# Designing a nanobody against a Yersiniaceae transcriptional regulator

The target is a transcriptional regulator from Yersiniaceae, or possibly one domain of it: MEMQAVYEVTPCTLRKECLLPVSLGWVAPNKTELSFVLTQAGMSIQEFALLMDVDQNYAKSWLETDHKVPYALWSVLCVCAGYGQIWRWKS

The starting nanobody, numbered sequentially like the target, is: QVQLVESGGGLVQSGDSLRLSCTASGRLSSFLLAGWYRQAPGKRRELVADIFSTGSINYADSVKGRFTISRDNTKDTVYLQMNSLKPEDTAVYYCNAWSNREVEDYWGKGTQVTVSS

Folding the sequences together gives this model.
């Protein structure tokens, strides 16, 4: 149950800087942006934590506190959401 | 390198429709975000609509329900369908695109839209 409330939240403009490589100035998403991209990927934070084999409480902290999702996990979520690979390695 | 070329602007009557097109000289599919901004004389350039490569769309409140953005990667073109035009929609409309290979956006030169009452 429990997805409909996300669509009633004022749409968060995902900052394009959240889609940058680290070398070009990546900015970690805030909790609203993370929630938005989770919705785009069709999964809850719990499902994402399970997918990535990370601690559930650690993952929940990205939505419930000021703790920021690490770039590597965020970048996989971006692939799941359809943005594709956001990291770059050498030209 | 990449050039964005707008077309479809013009002079129309209040209540009319126009369709703007913006064609990229390179592959539009390489851009994560593309869209339209507008600027009326003496005012700041403002977002009208943008569309992410995922299909997610943002609209300015002033155009919601009247304007529709879309993109066609096979034609390397982003469109803005403008319905129920009002005199306050009068502005130069600029195409904008961004890829995560660079910090900076690409901008077109703009196309004038004038809506008479």
């Amino acid at each position: 149950m429990e997805m409909q409330a996300v669509y009633e939240v004022t749409p968060c403009t995902l900052r394009k800087e959240c889609l940058l490589p680290v070398s070009l100035g990546w900015v970690a998403p805030n909790k609203t942006e993370l929630s938005f991209v989770l919705t785009q990927a069709g999964m809850s934070i719990q499902e994402f934590a399970l997918l990535m084999d990370v601690d559930q409480n650690y993952a929940k902290s990205w939505l419930e506190t000021d703790h920021k999702v690490p770039y590597a996990l965020w970048s996989v979520l971006c692939v799941c959401a359809g943005y594709g690979q956001i990291w770059r390695w050498k030209s | 390198q990449v050039q964005l070329v707008e077309s479809g602007g013009g002079l129309v009557q209040s209540g009319d429709s126009l369709r703007l097109s913006c064609t990229a000289s390179g592959r539009l599919s390489s851009f994560l975000l593309a869209g339209w901004y507008r600027q009326a004389p003496g005012k700041r350039r403002e977002l009208v609509a943008d569309i992410f490569s995922t299909g997610s769309i943002n609209y300015a409140d002033s155009v919601k329900g009247r304007f529709t953005i879309s993109r066609d990667n096979t034609k390397d073109t982003v469109y803005l369908q403008m319905n129920s035009l009002k005199p306050e929609d009068t502005a130069v409309y600029y195409c904008n695109a961004w890829s995560n290979r660079e910090v900076e956006d690409y901008w077109g030169k703009g196309t004038q839209v004038t809506v008479s009452s």

Every structure and binding outcome here comes from computer prediction, and none is measured.

1. With L32->W in CDR1 and W98->Y in CDR3, predicted affinity is much lower than for the parent sequence. In the parent, both residues lie against the target's L19, and W98 also reaches K16 and L20. The variant has no reliable pose, so the cost of enlarging one side chain cannot be separated from that of shrinking the other.

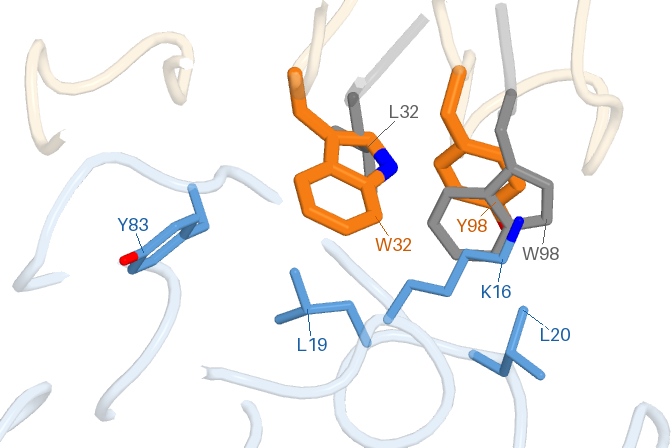
L32->W and W98->Y near target K16, L19, L20 and Y83, with old side chains gray, new ones orange and target residues blue. These views use one predicted model apiece and draw its polar contacts as dashes; the description keeps to bonds found in a majority of the models.

2. Pairing W98->Y with N100->W in CDR3 comes out far behind in the prediction. The parent's N100 hydrogen-bonds to the target's R88 and the backbone of L19 and I86, while resting on L20 and P21. Tryptophan probably cannot reproduce that compact polar network, though the complex is too uncertain to show this.

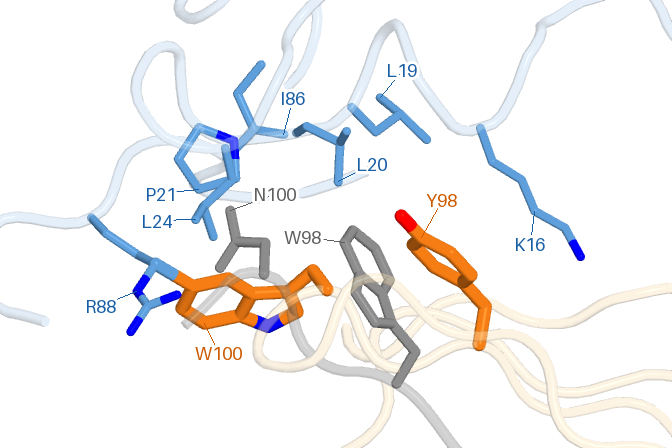
W98->Y and N100->W beside target L19, L20, P21, I86 and R88.

3. The CDR3 changes W98->F and E102->R leave predicted affinity about level, and the parent sequence stays. F98 keeps the target's K16 and L20 but loses L19, while R102 grazes R88 instead of L20 and L24. The pose shifts: the binder's L32 gains target K16 and Y83, and its R101 backbone bonds to R88, but N100 loses L20, P21 and I86. Gains and losses may cancel.

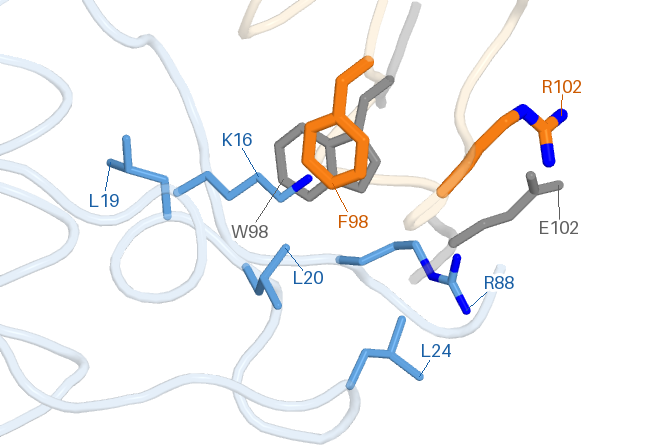
W98->F and E102->R with target K16, L19, L20, L24 and R88.

4. Predicted affinity is far lower with W98->R and N100->F, and no dependable pose emerges. Arginine would put a positive charge where tryptophan covered the target's K16 and neighboring leucines. Phenylalanine lacks asparagine's hydrogen-bonding amide. Either could be responsible.

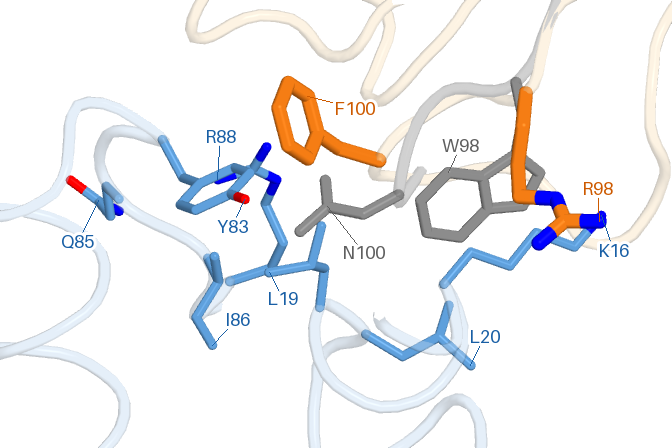
W98->R and N100->F laid onto the parent's pose, near target K16, L19, L20, I86 and R88.

5. The variant carrying L32->Y and N100->L falls well behind in the prediction, with no trustworthy placement. Leucine is close to asparagine in size but cannot hydrogen-bond to the target's backbone or R88, hinting that shape alone is insufficient there. The larger tyrosine might also crowd target L19.

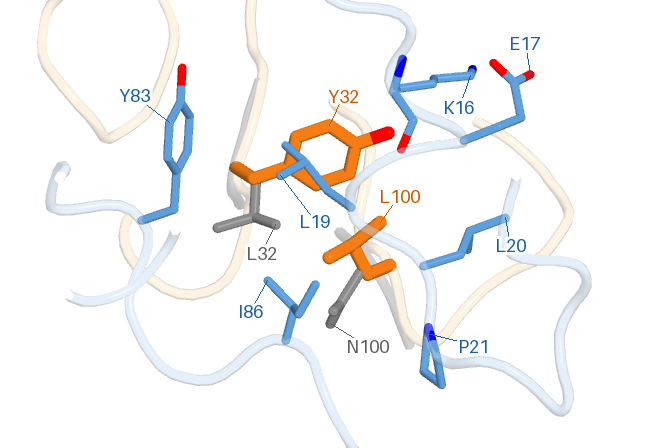
L32->Y and N100->L laid onto the parent's pose, near target L19, L20, P21, Y83 and I86.

6. L32->I, together with S56->V in CDR2, makes little difference to predicted affinity and is not kept. I32 only brushes the target's L19 and Y83, whereas leucine sat firmly on L19. V56 trades serine's hydrogen bond to target Q40 for nonpolar contact with F36, suggesting that this position can use either chemistry.

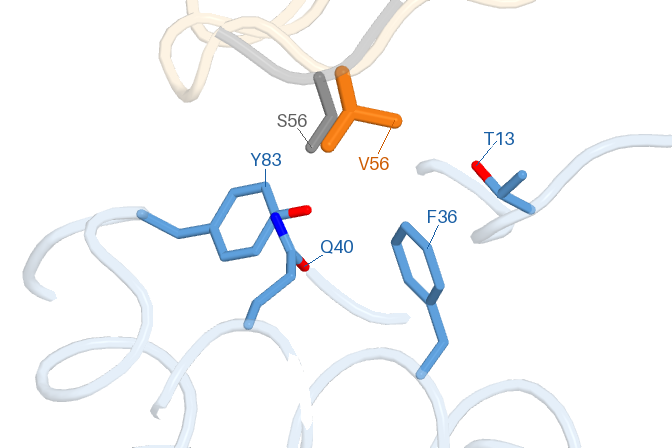
S56->V near target F36, Q40 and Y83.

7. Changing R101->V and E102->K in CDR3 gives much lower predicted affinity and no credible pose. The parent's R101 sits near the target's similarly charged R88, and E102 scarcely meets L20 and L24. Removing the arginine might seem helpful, though lysine adds a positive charge next door. The contacts do not explain the loss.

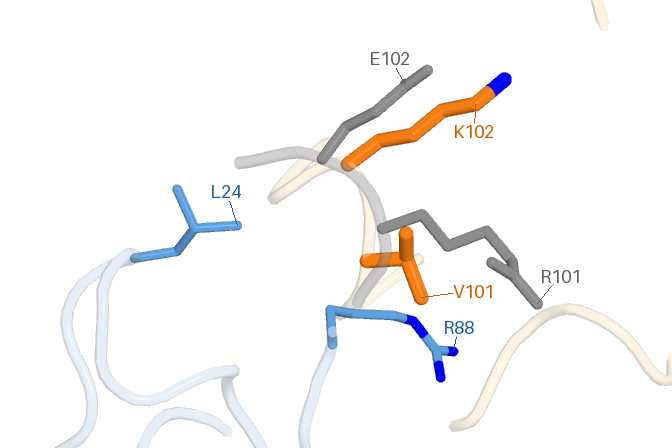
R101->V and E102->K with target L24 and R88.

8. T54->Q in CDR2, combined with W98->Y, ends up far behind in the prediction. The parent's T54 hydrogen-bonds to the target's Q40 and nestles against G82 and Y83, where glutamine may be too long. However, the pose is uncertain, and every variant containing Y98 has fared badly, so glutamine cannot be singled out.

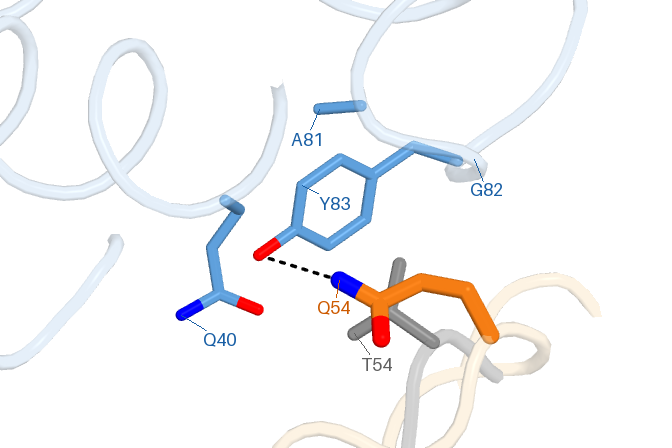
T54->Q beside target Q40, A81, G82 and Y83.

9. Predicted affinity hardly moves with T54->V and N58->S in CDR2, so the parent sequence remains. Valine has threonine's shape and keeps the target's G82 and Y83, but gives up the bond to Q40. S58 hydrogen-bonds to the backbone of target C12, whereas asparagine only skimmed T13. One bond may compensate for the other.

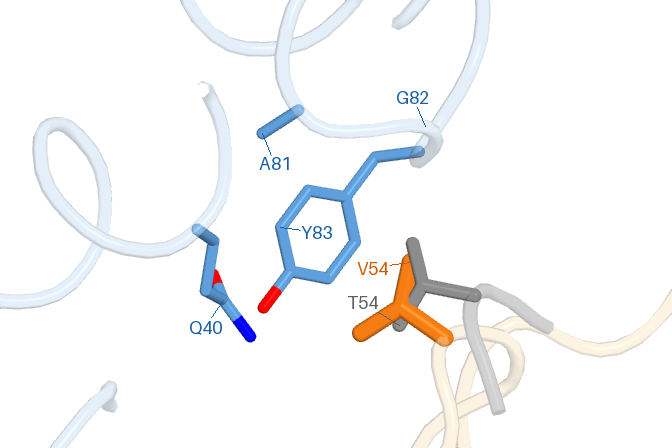
T54->V beside target Q40, A81, G82 and Y83.

10. With S53->M in CDR2 and N100->D, the variant trails badly in the prediction and has no settled pose. The parent's S53 lightly meets the target's G82 and Y83. Aspartate might suit target R88, but it lacks the amide that donates hydrogen bonds to backbone carbonyls. That is a plausible cause, although methionine may contribute.

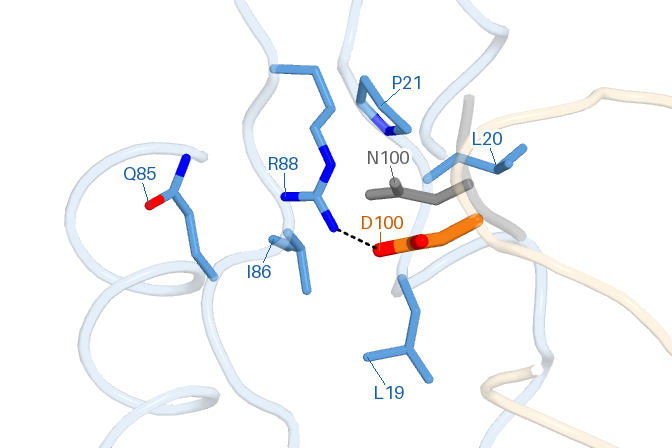
N100->D among target L19, L20, P21, I86 and R88.

11. W98->N with N100->F also has far lower predicted affinity. An aromatic ring and an amide effectively change places, and the binder cannot be positioned reliably. Presumably asparagine covers too little of the target's K16, L19 and L20, while phenylalanine cannot bond to the backbone or R88.

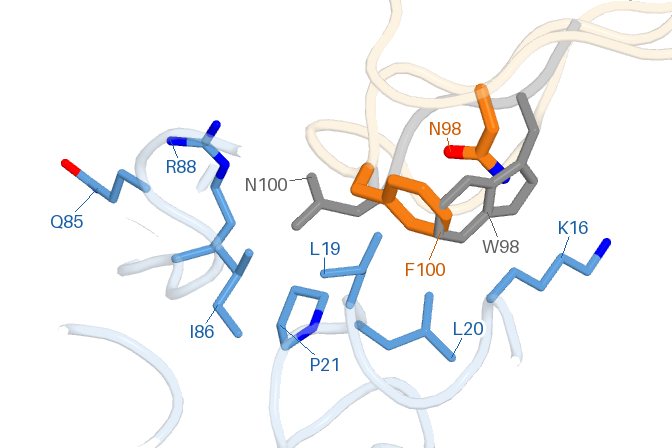
W98->N and N100->F near target K16, L19, L20, I86 and R88.

12. The combination of T54->S and S56->A comes out ahead in the prediction and becomes the parent sequence. S54 retains threonine's contacts with the target's Q40, G82 and Y83 and adds a hydrogen bond to Y83. A56 exchanges the Q40 bond for contact with target F36. Smaller side chains may let CDR2 settle more closely, but neither change is tested alone.

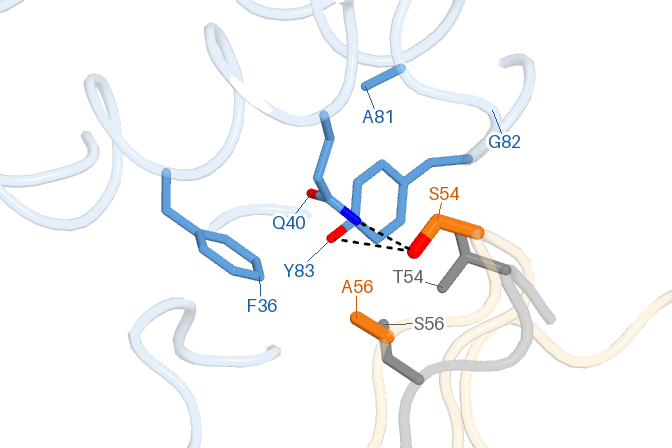
T54->S and S56->A with target F36, Q40, G82 and Y83.

13. Against this new parent, N100->S and R101->N give much lower predicted affinity. S100 still hydrogen-bonds to the target's R88 but loses P21 and the backbone of L19 and I86. N101 stays against R88 and replaces charge repulsion with a hydrogen bond. Since that exchange looks favorable, the lost backbone bonds are the likelier cause.

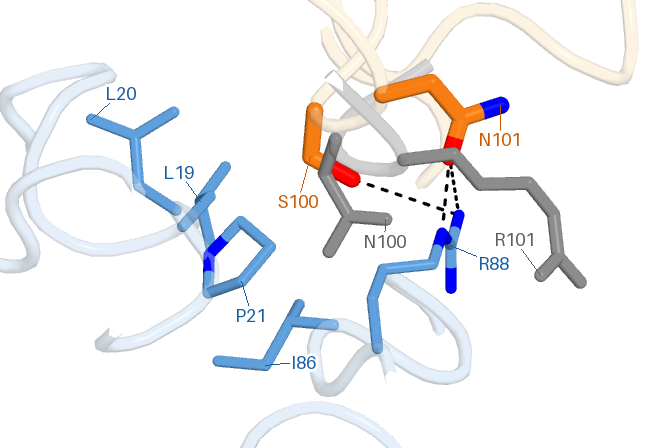
N100->S and R101->N near target L19, P21, I86 and R88.

14. W98->L and D105->N, both in CDR3, put the variant far behind in the prediction, without a convincing pose. Both parent residues engage the target's K16, tryptophan by lying along it and aspartate through a salt bridge. Removing the ring and the charge together probably loosens that hold.

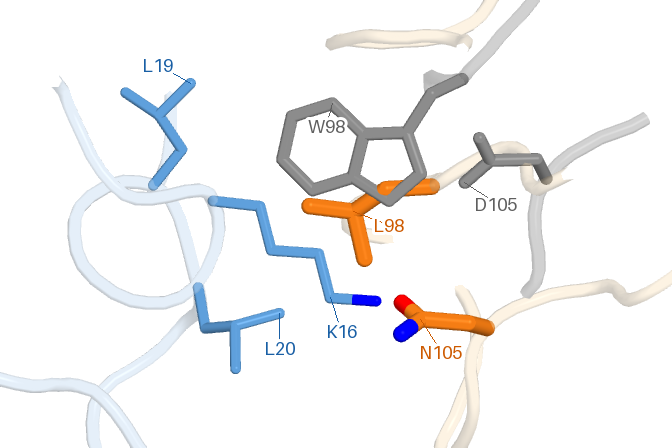
W98->L and D105->N with target K16, L19 and L20.

15. Predicted affinity is sharply lower for L33->Q in CDR1 with A56->S, and the pose is unresolved. In the parent, L33 leans on the target's K16 and A56 on F36. Serine was accommodated at position 56 in the starting design, so suspicion falls more on the polar glutamine, which may sit poorly against lysine's hydrocarbon stem.

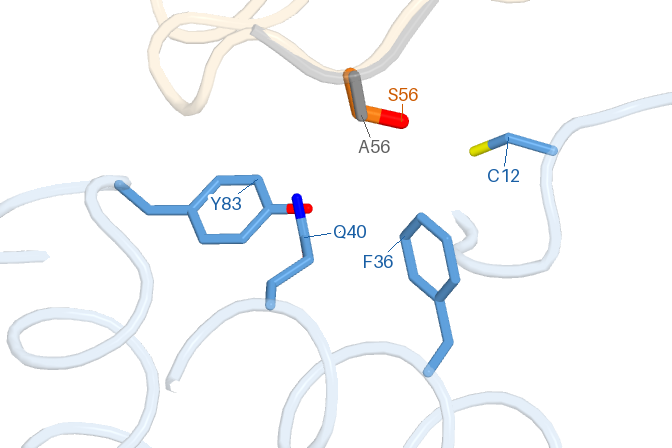
A56->S laid onto the parent's pose, near target C12, F36, Q40 and Y83.

16. With S53->R and N58->R in CDR2, predicted affinity is higher, and both changes enter the parent sequence. Where serine made only glancing contact, R53 lies against the target's Y83 and hydrogen-bonds to its backbone. R58 keeps asparagine's contact with target C12, but bonds to the backbone of L14 instead of C12. Arginine's reach and hydrogen-bond donors plausibly help, though the credit cannot be divided.

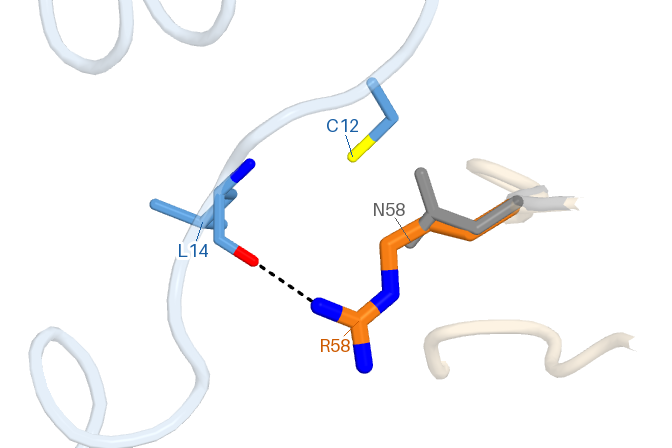
N58->R with target C12 and L14, the old binder laid onto the new pose.

17. S54->K plus D105->R lands far behind the updated parent in the prediction, and no firm pose is found. Lysine is probably too long for serine's niche by the target's Q40, G82 and Y83. Arginine would turn the salt bridge with target K16 into a repulsion.

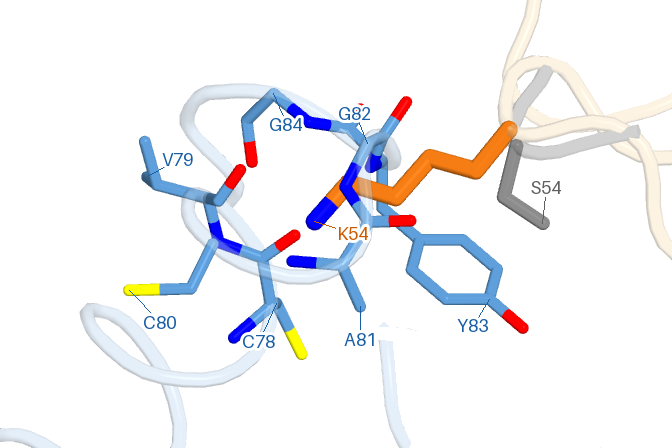
S54->K laid onto the parent's pose, near target A81, G82, Y83 and G84.

18. Predicted affinity is lower with F52->Y in CDR2 and E102->R. Y52 keeps the target's C12, L19 and Y83, but trades nonpolar contact with L14 for hydrogen bonds to the L14 and K16 backbone. R102 makes no lasting contact. The binder's L32, I57 and V103 gain contacts, while its R53, W98 and N100 lose their packing against target Y83, L19 and P21, respectively. The added hydroxyl may disturb the surrounding fit.

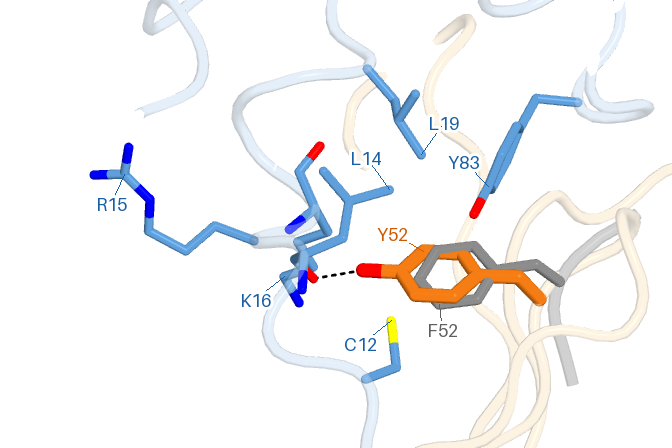
F52->Y among target C12, L14, K16, L19 and Y83.

19. S54->A with V103->G in CDR3 comes out far behind in the prediction. A54 stays against the target's G82 and Y83 but cannot hydrogen-bond to Q40 or Y83. Position 103 has little target contact before or after. The binder's R53 also loses its packing on target Y83, and N100 loses P21 and I86. Valine at 54 was tolerated without a hydroxyl, so a more flexible CDR3 from glycine may share the blame.

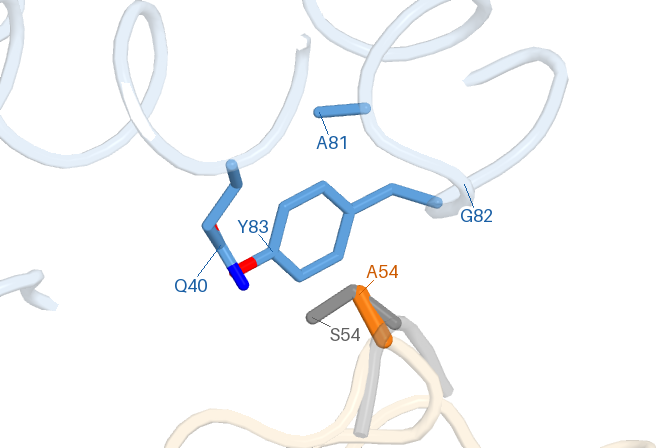
S54->A beside target Q40, A81, G82 and Y83.

The best design is variant 16, which carries S53->R, T54->S, S56->A and N58->R. It has a confidently modelled interface and comes out far ahead of the start in the prediction: QVQLVESGGGLVQSGDSLRLSCTASGRLSSFLLAGWYRQAPGKRRELVADIFRSGAIRYADSVKGRFTISRDNTKDTVYLQMNSLKPEDTAVYYCNAWSNREVEDYWGKGTQVTVSS

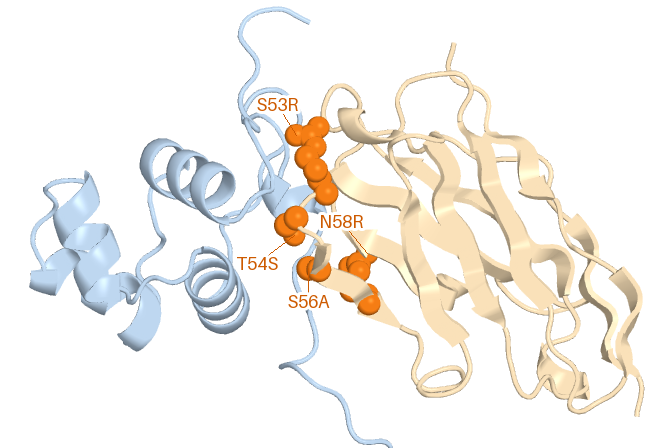
The final complex, with the target pale blue, the binder pale orange and side chains that differ from the start shown as orange spheres.

For this target, the predictions favor preserving the CDR3 anchors. Binder position 98 suits a nonpolar aromatic ring, tryptophan or possibly phenylalanine, over the target's K16, L19 and L20. Position 100 suits asparagine, which bonds to the target's R88 and the backbone of L19 and I86. Keeping the binder's acidic D105 and nonpolar L33 against target K16 is also favored.

The predicted gains come from CDR2. Around the binder's F52, which covers target L14, L19 and Y83, they favor a small serine at 54 bonding to target Q40 and Y83, and alanine at 56 against F36. Arginines at 53 and 58 reach the target's backbone at Y83 and L14.

The predictions disfavor replacing the binder's N100, removing the charge at 105, and placing long side chains at 54, large aromatics at 32, or tyrosine at 52 or 98. Because every variant pairs changes, each of these preferences remains an inference.